How does an antibody grip a helical surface where small hydrophobic side chains lie among charged and polar ones? That is the problem posed by this site on a polymerase beta nucleotidyltransferase domain-containing protein from the Parcubacteria group.

Target sequence: MNNAVLTVLPETQQEALKNLGVVLLYVHGSVATGSARKDSDVDIAVLFDHTPADSVEATAGIVAALHGFEKEREMDVSILNEASPLLNQTVASQGKLLYARLPDDALLFEMRAMHEYEYSRQVVRLGQELALQYKYKNTRAYD

Starting antibody Fv: VH: EVKLLESGPGLVAPSESLSITCTISGFSLTNYGVSWIRQPPGKGLEWLGVIWNTGDTHFNSLFKSRLSITRDNSKSQVFLEMDSLQTDDTAMYYCAKDVGGYLIFYWGQGTSVTVSS VL: EIVMTQSPKFMSTSIGDRVNITCKATQNVYKGVTWYQQKPGQSPQALIFLASTRHTGVPARFTGSGSGTDFTLTINNVKSEDLADYFCLQSTHEGATFGSGTKLEIK

Co-folded model of the target and the binder:
């Protein structure tokens, strides 16, 4: 669970995020881990209270709300509401939390990300097992 | 499809109040803000204010003392009120969906308001 | 209070020309600039947002550039349908502030 010390955004940026319906905002990727190259994007992951109708407009709103947060790097915004279980788990475990609407929002997201990641692994594992069973069945039939 | 439609009085006497209703469809007021903009005849655009998804408002400081923006989420309506109108308040008044960060992409057709005795 | 100074106020150009319209902010607005086109009798339509990103359906001949305080809308290969008023909008400070506008006329 990534509950690292919250970097305090300026009050104006926090208000802008609130007025966009943002529940959580993380920095993740190489900037969050300290391995970023100078020309790397800043990876921003955002959870909204409702899945946005248009992801391009939603990411534009986040960039606008965070003007001045990053002076030299481009922002690469990912929307967690419909992201893969792998991305959600990566953000939950390795991301740095910059904004939470409510104190428990990060915990709730991280619990859900873990659950969905574990379920997705079980589905992949079952599919691999079924493929092997099909392959063995067909091989035995030719033997 | 996002749609906004302004409905106002057309003609207002000086010193009276203006009320304009913006009726929206294609999005929820609990998810997106609505901005109000006006354009005096033959002139540029003036941003008046916004009501955000939260219900919070923010106004252009030049108009703040005369403006009120409210909403009714169940009717999908936003209301602009402006007090103490004078002839230089004559303008086309627009409501518009704010997709966040004052990114105003979806505009109504506008409603013309003339302030004249 | 932030002011967006737009120039020129009026421009007359020929089909096929390249046109530059500038907008200058009194404070750093980063990339928080949107450009609008308003054809006669119509509502404004967004062309460019976040200084340089084209809005959906906008022809590639419209480009935006700049950051900080100085911004430019460029119209390459001007066409007759580009007759319009053009406005910039800053969205970084104190709500939103429109520039004064540029009227583009086609000779």
């Amino acid at each position: 669970m990534n509950n690292a010390v919250l970097t305090v955004l300026p009050e104006t940026q926090q208000e802008a995020l609130k007025n966009l319906g943002v529940v959580l905002l993380y920095v993740h990727g190489s900037v969050a881990t300290g391995s970023a190259r100078k020309d790397s994007d800043v990876d921003i992951a955002v959870l909204f209270d409702h899945t946005p109708a248009d992801s391009v407009e939603a990411t534009a709103g986040i960039v606008a709300a965070l003007h001045g947060f990053e002076k030299e790097r481009e922002m690469d915004v990912s929307i967690l509401n419909e992201a893969s279980p792998l991305l959600n788990q990566t953000v939950a475990s390795q991301g740095k939390l910059l904004y939470a609407r409510l104190p428990d929002d990060a915990l709730l997201f991280e619990m859900r990300a873990m659950h969905e990641y574990e379920y997705s692994r079980q589905v992949v594992r079952l599919g691999q097992e079924l493929a092997l069973q099909y392959k063995y069945k067909n091989t035995r039939a030719y033997d | 499809e996002v749609k906004l439609l302004e409905s106002g009085p057309g003609l207002v006497a000086p010193s009276e109040s203006l009320s304009i209703t913006c009726t929206i469809s294609g999005f929820s007021l609990t998810n997106y803000g609505v901005s109000w903009i006006r354009q005096p005849p033959g002139k540029g655009l003036e941003w008046l204010g916004v009501i955000w998804n939260t219900g919070d408002t923010h106004f252009n400081s030049l108009f703040k003392s005369r403006l009120s923006i409210t909403r009714d989420n169940s009717k999908s309506q936003v209301f602009l009120e402006m007090d103490s109108l004078q002839t230089d308040d004559t303008a086309m008044y627009y409501c518009a969906k704010d997709v966040g960060g004052y990114l105003i992409f979806y505009w109504g057709q506008g409603t013309s308001v003339t302030v004249s005795s | 209070e932030i002011v967006m100074t737009q120039s020129p106020k009026f421009m007359s150009t020929s089909i096929g020309d390249r046109v530059n319209i500038t907008c200058k902010a009194t404070q750093n607005v980063y990339k928080g600039v949107t450009w609008y086109q308003q054809k006669p009798g119509q509502s404004p339509q967004a062309l460019i947002f976040l200084a340089s990103t084209r809005h959906t359906g906008v022809p590639a001949r419209f480009t935006g550039s700049g950051s900080g305080t100085d911004f430019t809308l460029t119209i390459n290969n001007v066409k007759s349908e580009d007759l319009a008023d053009y406005f910039c909008l800053q969205s970084t400070h104190e709500g939103a502030t429109f520039g004064s506008g540029t009227k583009l006329e086609i000779k």

All structures and binding effects here are computed and await experimental testing. Numbering is sequential along each chain, and antibody residues are labelled heavy or light. Each mutant is compared with the parent sequence, the best design so far.

## Light Leu50 and His55

It would seem that light Leu50→Gln + light His55→Phe leaves predicted affinity far lower. In the parent, light Leu50 rests against target Ala60, Val63 and Ala64, while light His55 only grazes target Glu57. The mutant cannot be placed reliably. Polar glutamine may suit that hydrophobic patch poorly, though either change could be responsible.

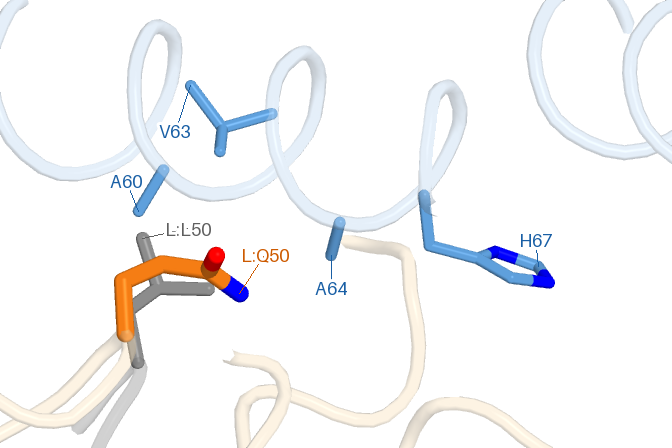
Light Leu50→Gln, with the old side chain gray, the new orange, and target Ala60, Val63 and Ala64 blue. Throughout, dashed lines are the polar contacts of just the one model drawn; the discussion ignores those that don't recur across predictions.

## Heavy Asn53 and Leu103

With heavy Asn53→Thr + heavy Leu103→Phe, the antibody is expected to bind far less strongly. The original asparagine meets target Asn19, and the leucine meets target Ala60. No dependable structure emerges, so crowding by the larger ring is only a possibility.

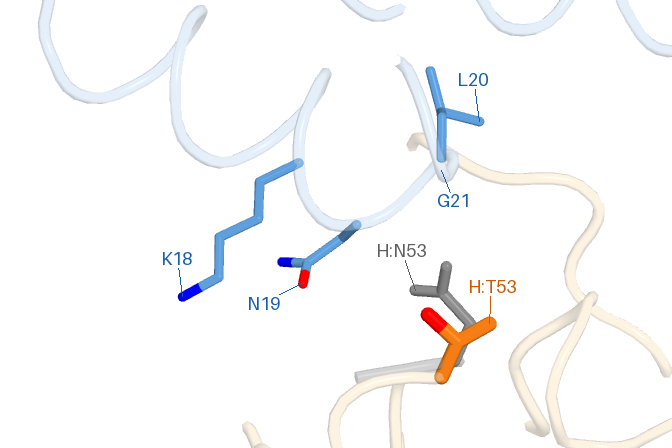
Heavy Asn53→Thr, overlaid on the parent's pose, near target Lys18 and Asn19.

## Heavy Asp98 and light Lys31

Modelled engagement by the heavy Asp98→Asn + light Lys31→Glu mutant wanes. Heavy Asp98 has no consistent target contact, but light Lys31 forms a salt bridge with target Glu74. Reversing its charge could turn attraction into repulsion, although the mutant's placement is uncertain.

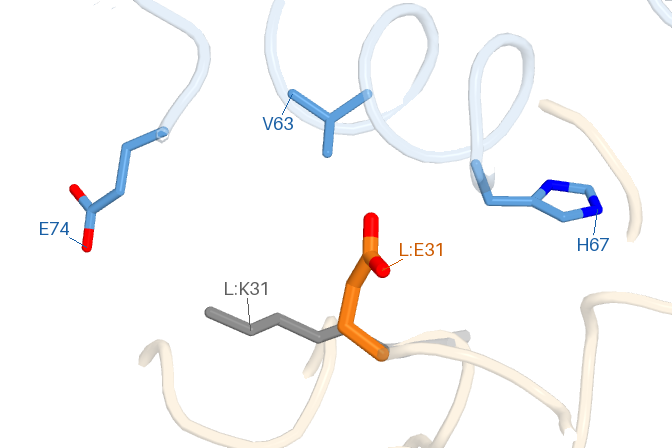
Light Lys31→Glu with target His67 and Glu74.

## Heavy Val99 and light Leu50

Heavy Val99→Pro + light Leu50→Ile appears to leave computed affinity much lower. The parent's valine lies against target Glu57, and its leucine covers the patch around target Val63. The new contacts are unresolved. Proline may distort the heavy loop, or isoleucine's earlier branching may spoil the fit.

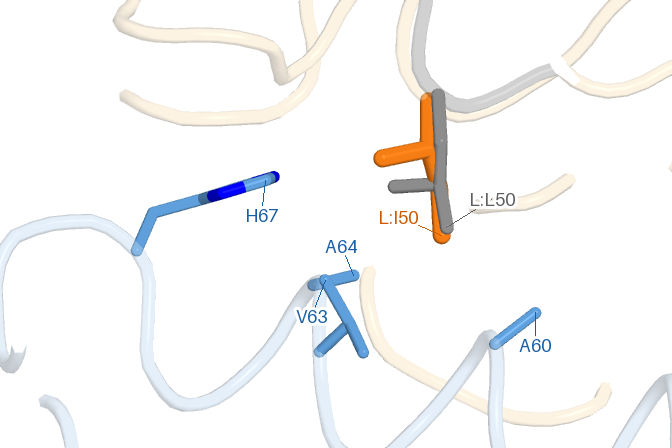
Light Leu50→Ile, overlaid on the parent's pose, with target Ala60, Val63 and Ala64.

## Heavy Thr54 and light Lys31

Given heavy Thr54→Ala + light Lys31→Asn, the antibody is predicted to bind far more weakly. Heavy Thr54 touches target Lys18 and hydrogen-bonds to target Asn19. Removing its hydroxyl along with the salt bridge to target Glu74 plausibly costs polar attraction, but no trustworthy pose confirms this.

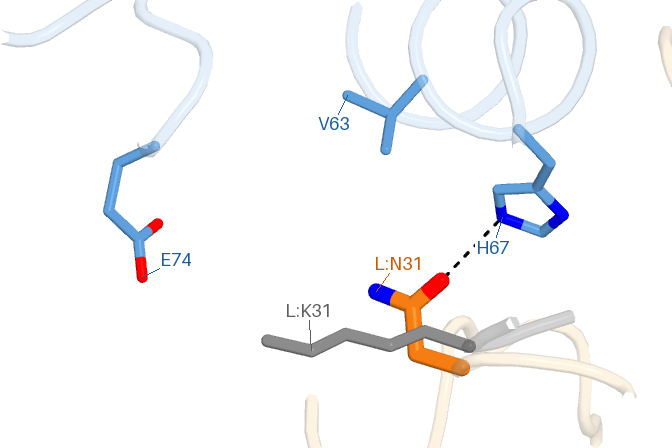
Light Lys31→Asn with target His67 and Glu74.

## Heavy Gly101

Predicted engagement by the heavy Gly101→Val mutant intensifies. Glycine in this CDR-H3 position merely brushes target Leu20 and Ala64, whereas valine nestles among target Ala16, Leu20, Gly61, Ala64 and Ala65. Filling this hydrophobic hollow probably explains the gain. Nearby, heavy Asn53 gains a hydrogen bond to the backbone of target Asn19, heavy Thr54 loses its bond to that residue, and heavy Val99 eases off target Glu57. The change is carried forward.

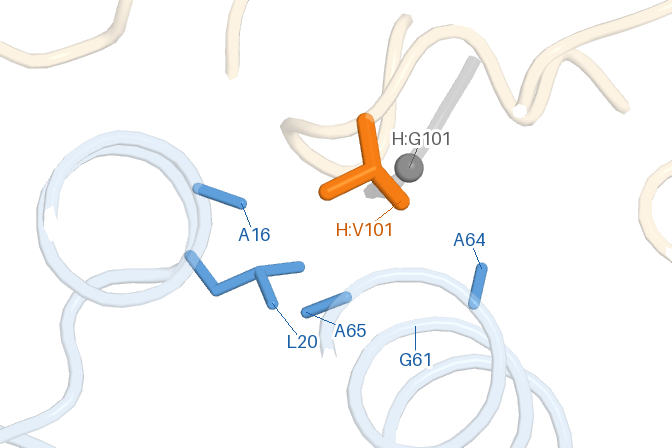
Heavy Gly101→Val among target Ala16, Leu20, Gly61, Ala64 and Ala65.

## Light Gly32 and Thr92

It would seem that light Gly32→Val + light Thr92→Ser raises modelled affinity. In CDR-L1, valine trades glycine's backbone hydrogen bond to target His67 for packing against target Ala64 and His67. In CDR-L3, serine keeps threonine's contact with that histidine and adds a backbone hydrogen bond to it. The pair may thus bury more surface while preserving polar bonding. Both changes join the parent sequence.

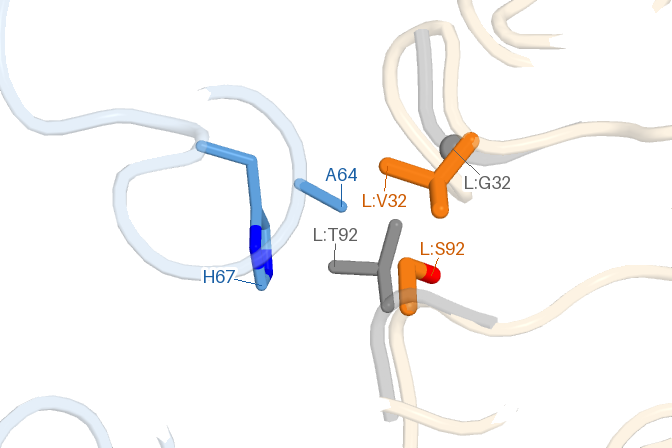
Light Gly32→Val + light Thr92→Ser beside target Ala64 and His67.

## Heavy Leu103 and Tyr106

If the parent takes heavy Leu103→His + heavy Tyr106→Glu, it is expected to bind far less strongly. Heavy Tyr106 leans on target Glu57 and hydrogen-bonds to it, so glutamate could bring repulsion. Histidine also puts polarity where leucine meets target Ala60. Without a reliable mutant structure, both explanations are tentative.

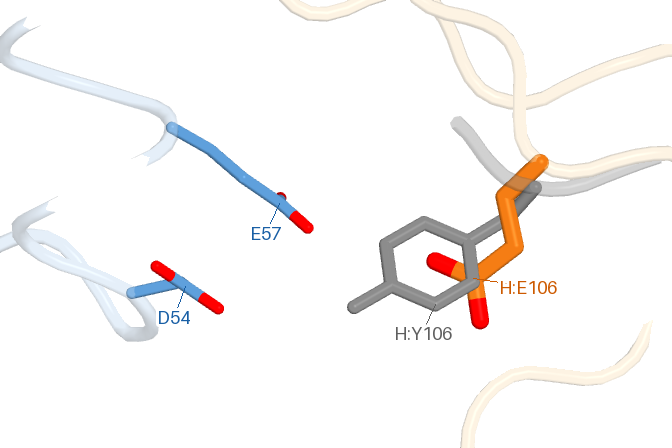
Heavy Tyr106→Glu, overlaid on the parent's pose, near target Asp54 and Glu57.

## Heavy Leu103 and light Ser92

Computed engagement by the heavy Leu103→Ile + light Ser92→Thr mutant weakens. Leucine sits against target Ala60, but isoleucine only skims target Ala60 and Ala64, suggesting that shape matters as well as hydrophobicity. Threonine still touches target His67 but lacks the backbone hydrogen bond. Either loss could contribute.

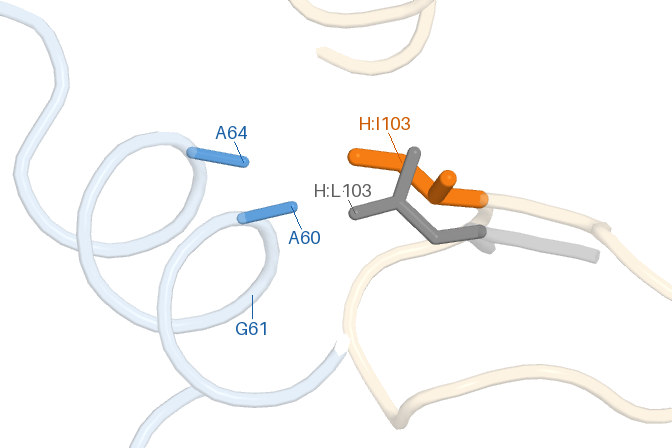
Heavy Leu103→Ile with target Ala60, Gly61 and Ala64.

## Heavy Gly100 and light Ser92

Heavy Gly100→Phe + light Ser92→Val seems to leave predicted affinity far lower. Heavy Gly100 lies just within reach of target Ala16, Asn19 and Leu20, perhaps without room for a ring. Valine might also disturb the backbone bond to target His67. How this mutant would sit remains unclear.

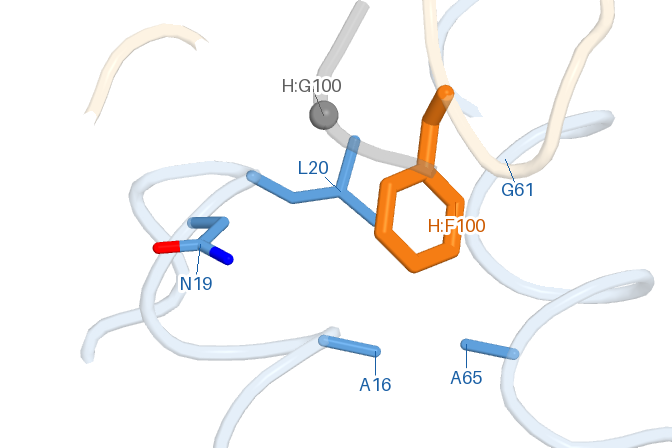
Heavy Gly100→Phe near target Ala16, Asn19 and Leu20.

## Heavy Asn31 and Tyr32

With heavy Asn31→His + heavy Tyr32→His, the antibody is predicted to bind more strongly. In CDR-H1, heavy His31 rests on target His50, as the asparagine does. Heavy position 32 shifts its glancing contact from target Pro52 and Ala53 to target His50. These contacts do not explain the gain. Both changes are kept.

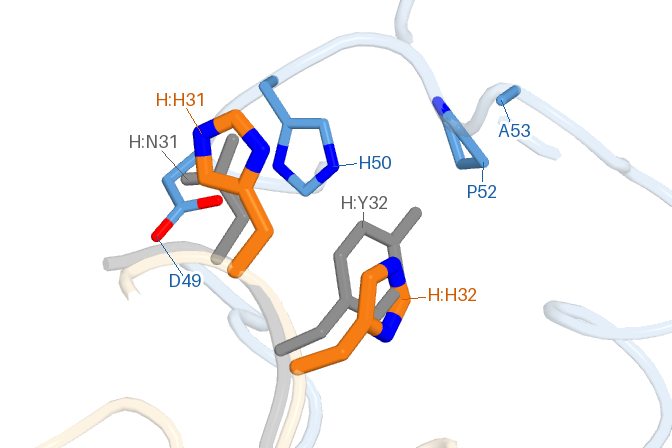
Heavy Asn31→His + heavy Tyr32→His near target His50, Pro52 and Ala53.

## Heavy Trp52 and Val101

Modelled engagement by the heavy Trp52→Gln + heavy Val101→Ala mutant declines. Glutamine preserves tryptophan's contact with target Asn19. Alanine reaches target Ala64 and Ala65 but gives up target Ala16, Leu20 and Gly61, probably underfilling the hollow. Heavy Asn53 also loses a hydrogen bond to the backbone of target Lys18, so the cause may be shared.

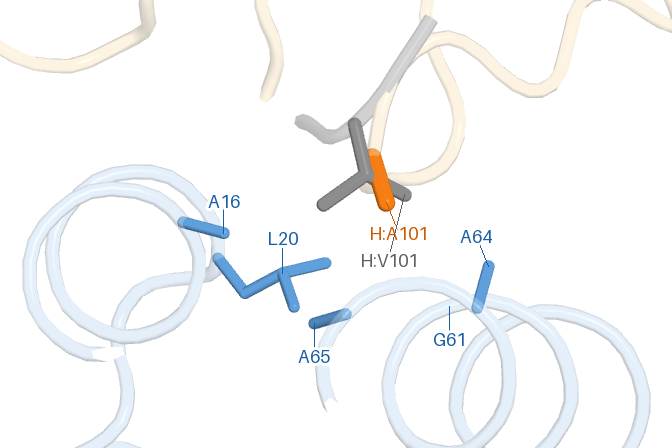
Heavy Val101→Ala among target Ala16, Leu20, Gly61, Ala64 and Ala65.

## Heavy Asn53 and light Leu50

It would seem that heavy Asn53→Val + light Leu50→Pro sharply lowers computed affinity. Valine still touches target Asn19 but cannot reproduce asparagine's hydrogen bonds to the backbone of target Lys18 and Asn19. Proline scarcely reaches the hydrophobic patch that leucine covers. A new salt bridge from heavy Lys97 to target Glu57 apparently cannot compensate.

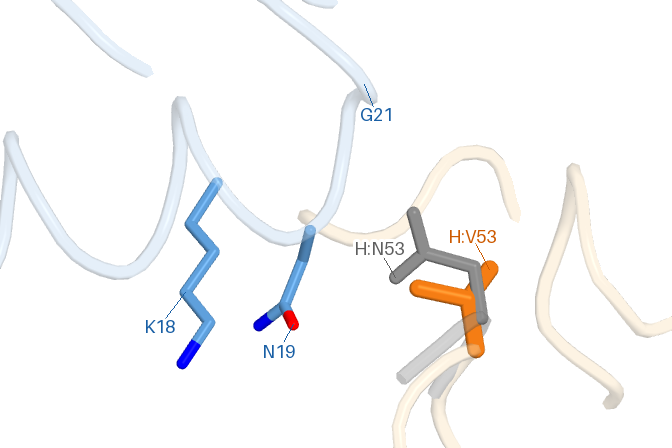
Heavy Asn53→Val beside target Lys18, Asn19 and Gly21.

## Heavy Val99 and light Tyr30

Given heavy Val99→Leu + light Tyr30→Gly, the antibody is expected to bind about as strongly. Leucine settles against target Glu57, which valine now only grazes, while glycine surrenders most of tyrosine's contact with target His67 and Gly68. Gains and losses may cancel, or neither position may matter much. The parent sequence stays.

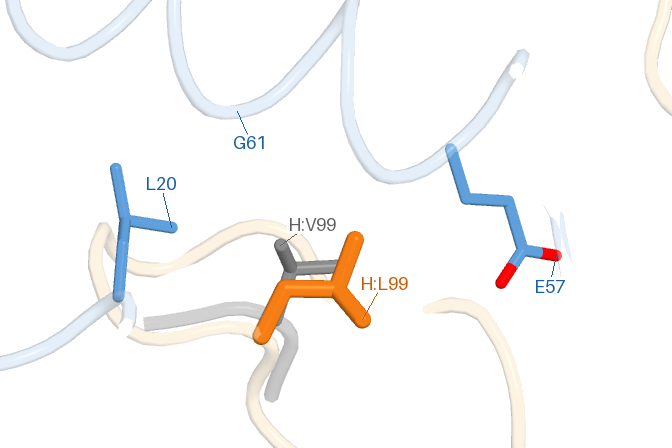
Heavy Val99→Leu with target Leu20, Glu57 and Gly61.

## Heavy Tyr106 and light Ser92

Predicted engagement by the heavy Tyr106→Pro + light Ser92→Met mutant falls steeply. Proline abandons tyrosine's packing and hydrogen bond with target Glu57. Methionine touches target His67 without the backbone bond, and light Val32 slips off that histidine. These losses seem to outweigh new contacts from heavy Lys97 and Val99 to target Glu57.

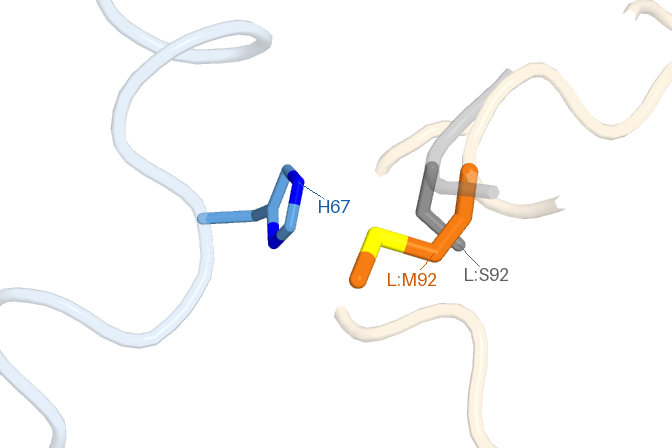
Light Ser92→Met beside target His67.

## What this target wants

The best design carries heavy Asn31→His + heavy Tyr32→His + heavy Gly101→Val + light Gly32→Val + light Thr92→Ser. Its interface is confidently modelled, and its predicted binding is far better than at the start.

Final sequence: VH: EVKLLESGPGLVAPSESLSITCTISGFSLTHHGVSWIRQPPGKGLEWLGVIWNTGDTHFNSLFKSRLSITRDNSKSQVFLEMDSLQTDDTAMYYCAKDVGVYLIFYWGQGTSVTVSS VL: EIVMTQSPKFMSTSIGDRVNITCKATQNVYKVVTWYQQKPGQSPQALIFLASTRHTGVPARFTGSGSGTDFTLTINNVKSEDLADYFCLQSSHEGATFGSGTKLEIK

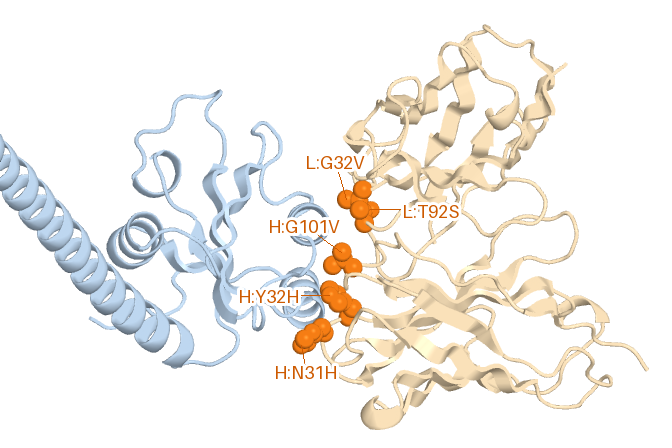
The final complex, with the target pale blue, the antibody pale orange and changed side chains as orange spheres.

The predictions favor well-fitted aliphatic side chains against the target's helices: valine at heavy 101, leucine at heavy 103 and light 50, and valine at light 32. Only heavy Gly101→Val is tested alone, so the other preferences are less certain.

Around that core, they favor hydrogen bonds from heavy Asn53 to the backbone of target Lys18 and Asn19, from heavy Tyr106 to target Glu57, and from light Ser92 to target His67, along with histidines at heavy 31 and 32. They disfavor mutants that make the core leucines polar or reshape them, put proline at contact positions, enlarge heavy Gly100 or light Ser92, or bring negative charge toward target Glu57 or Glu74.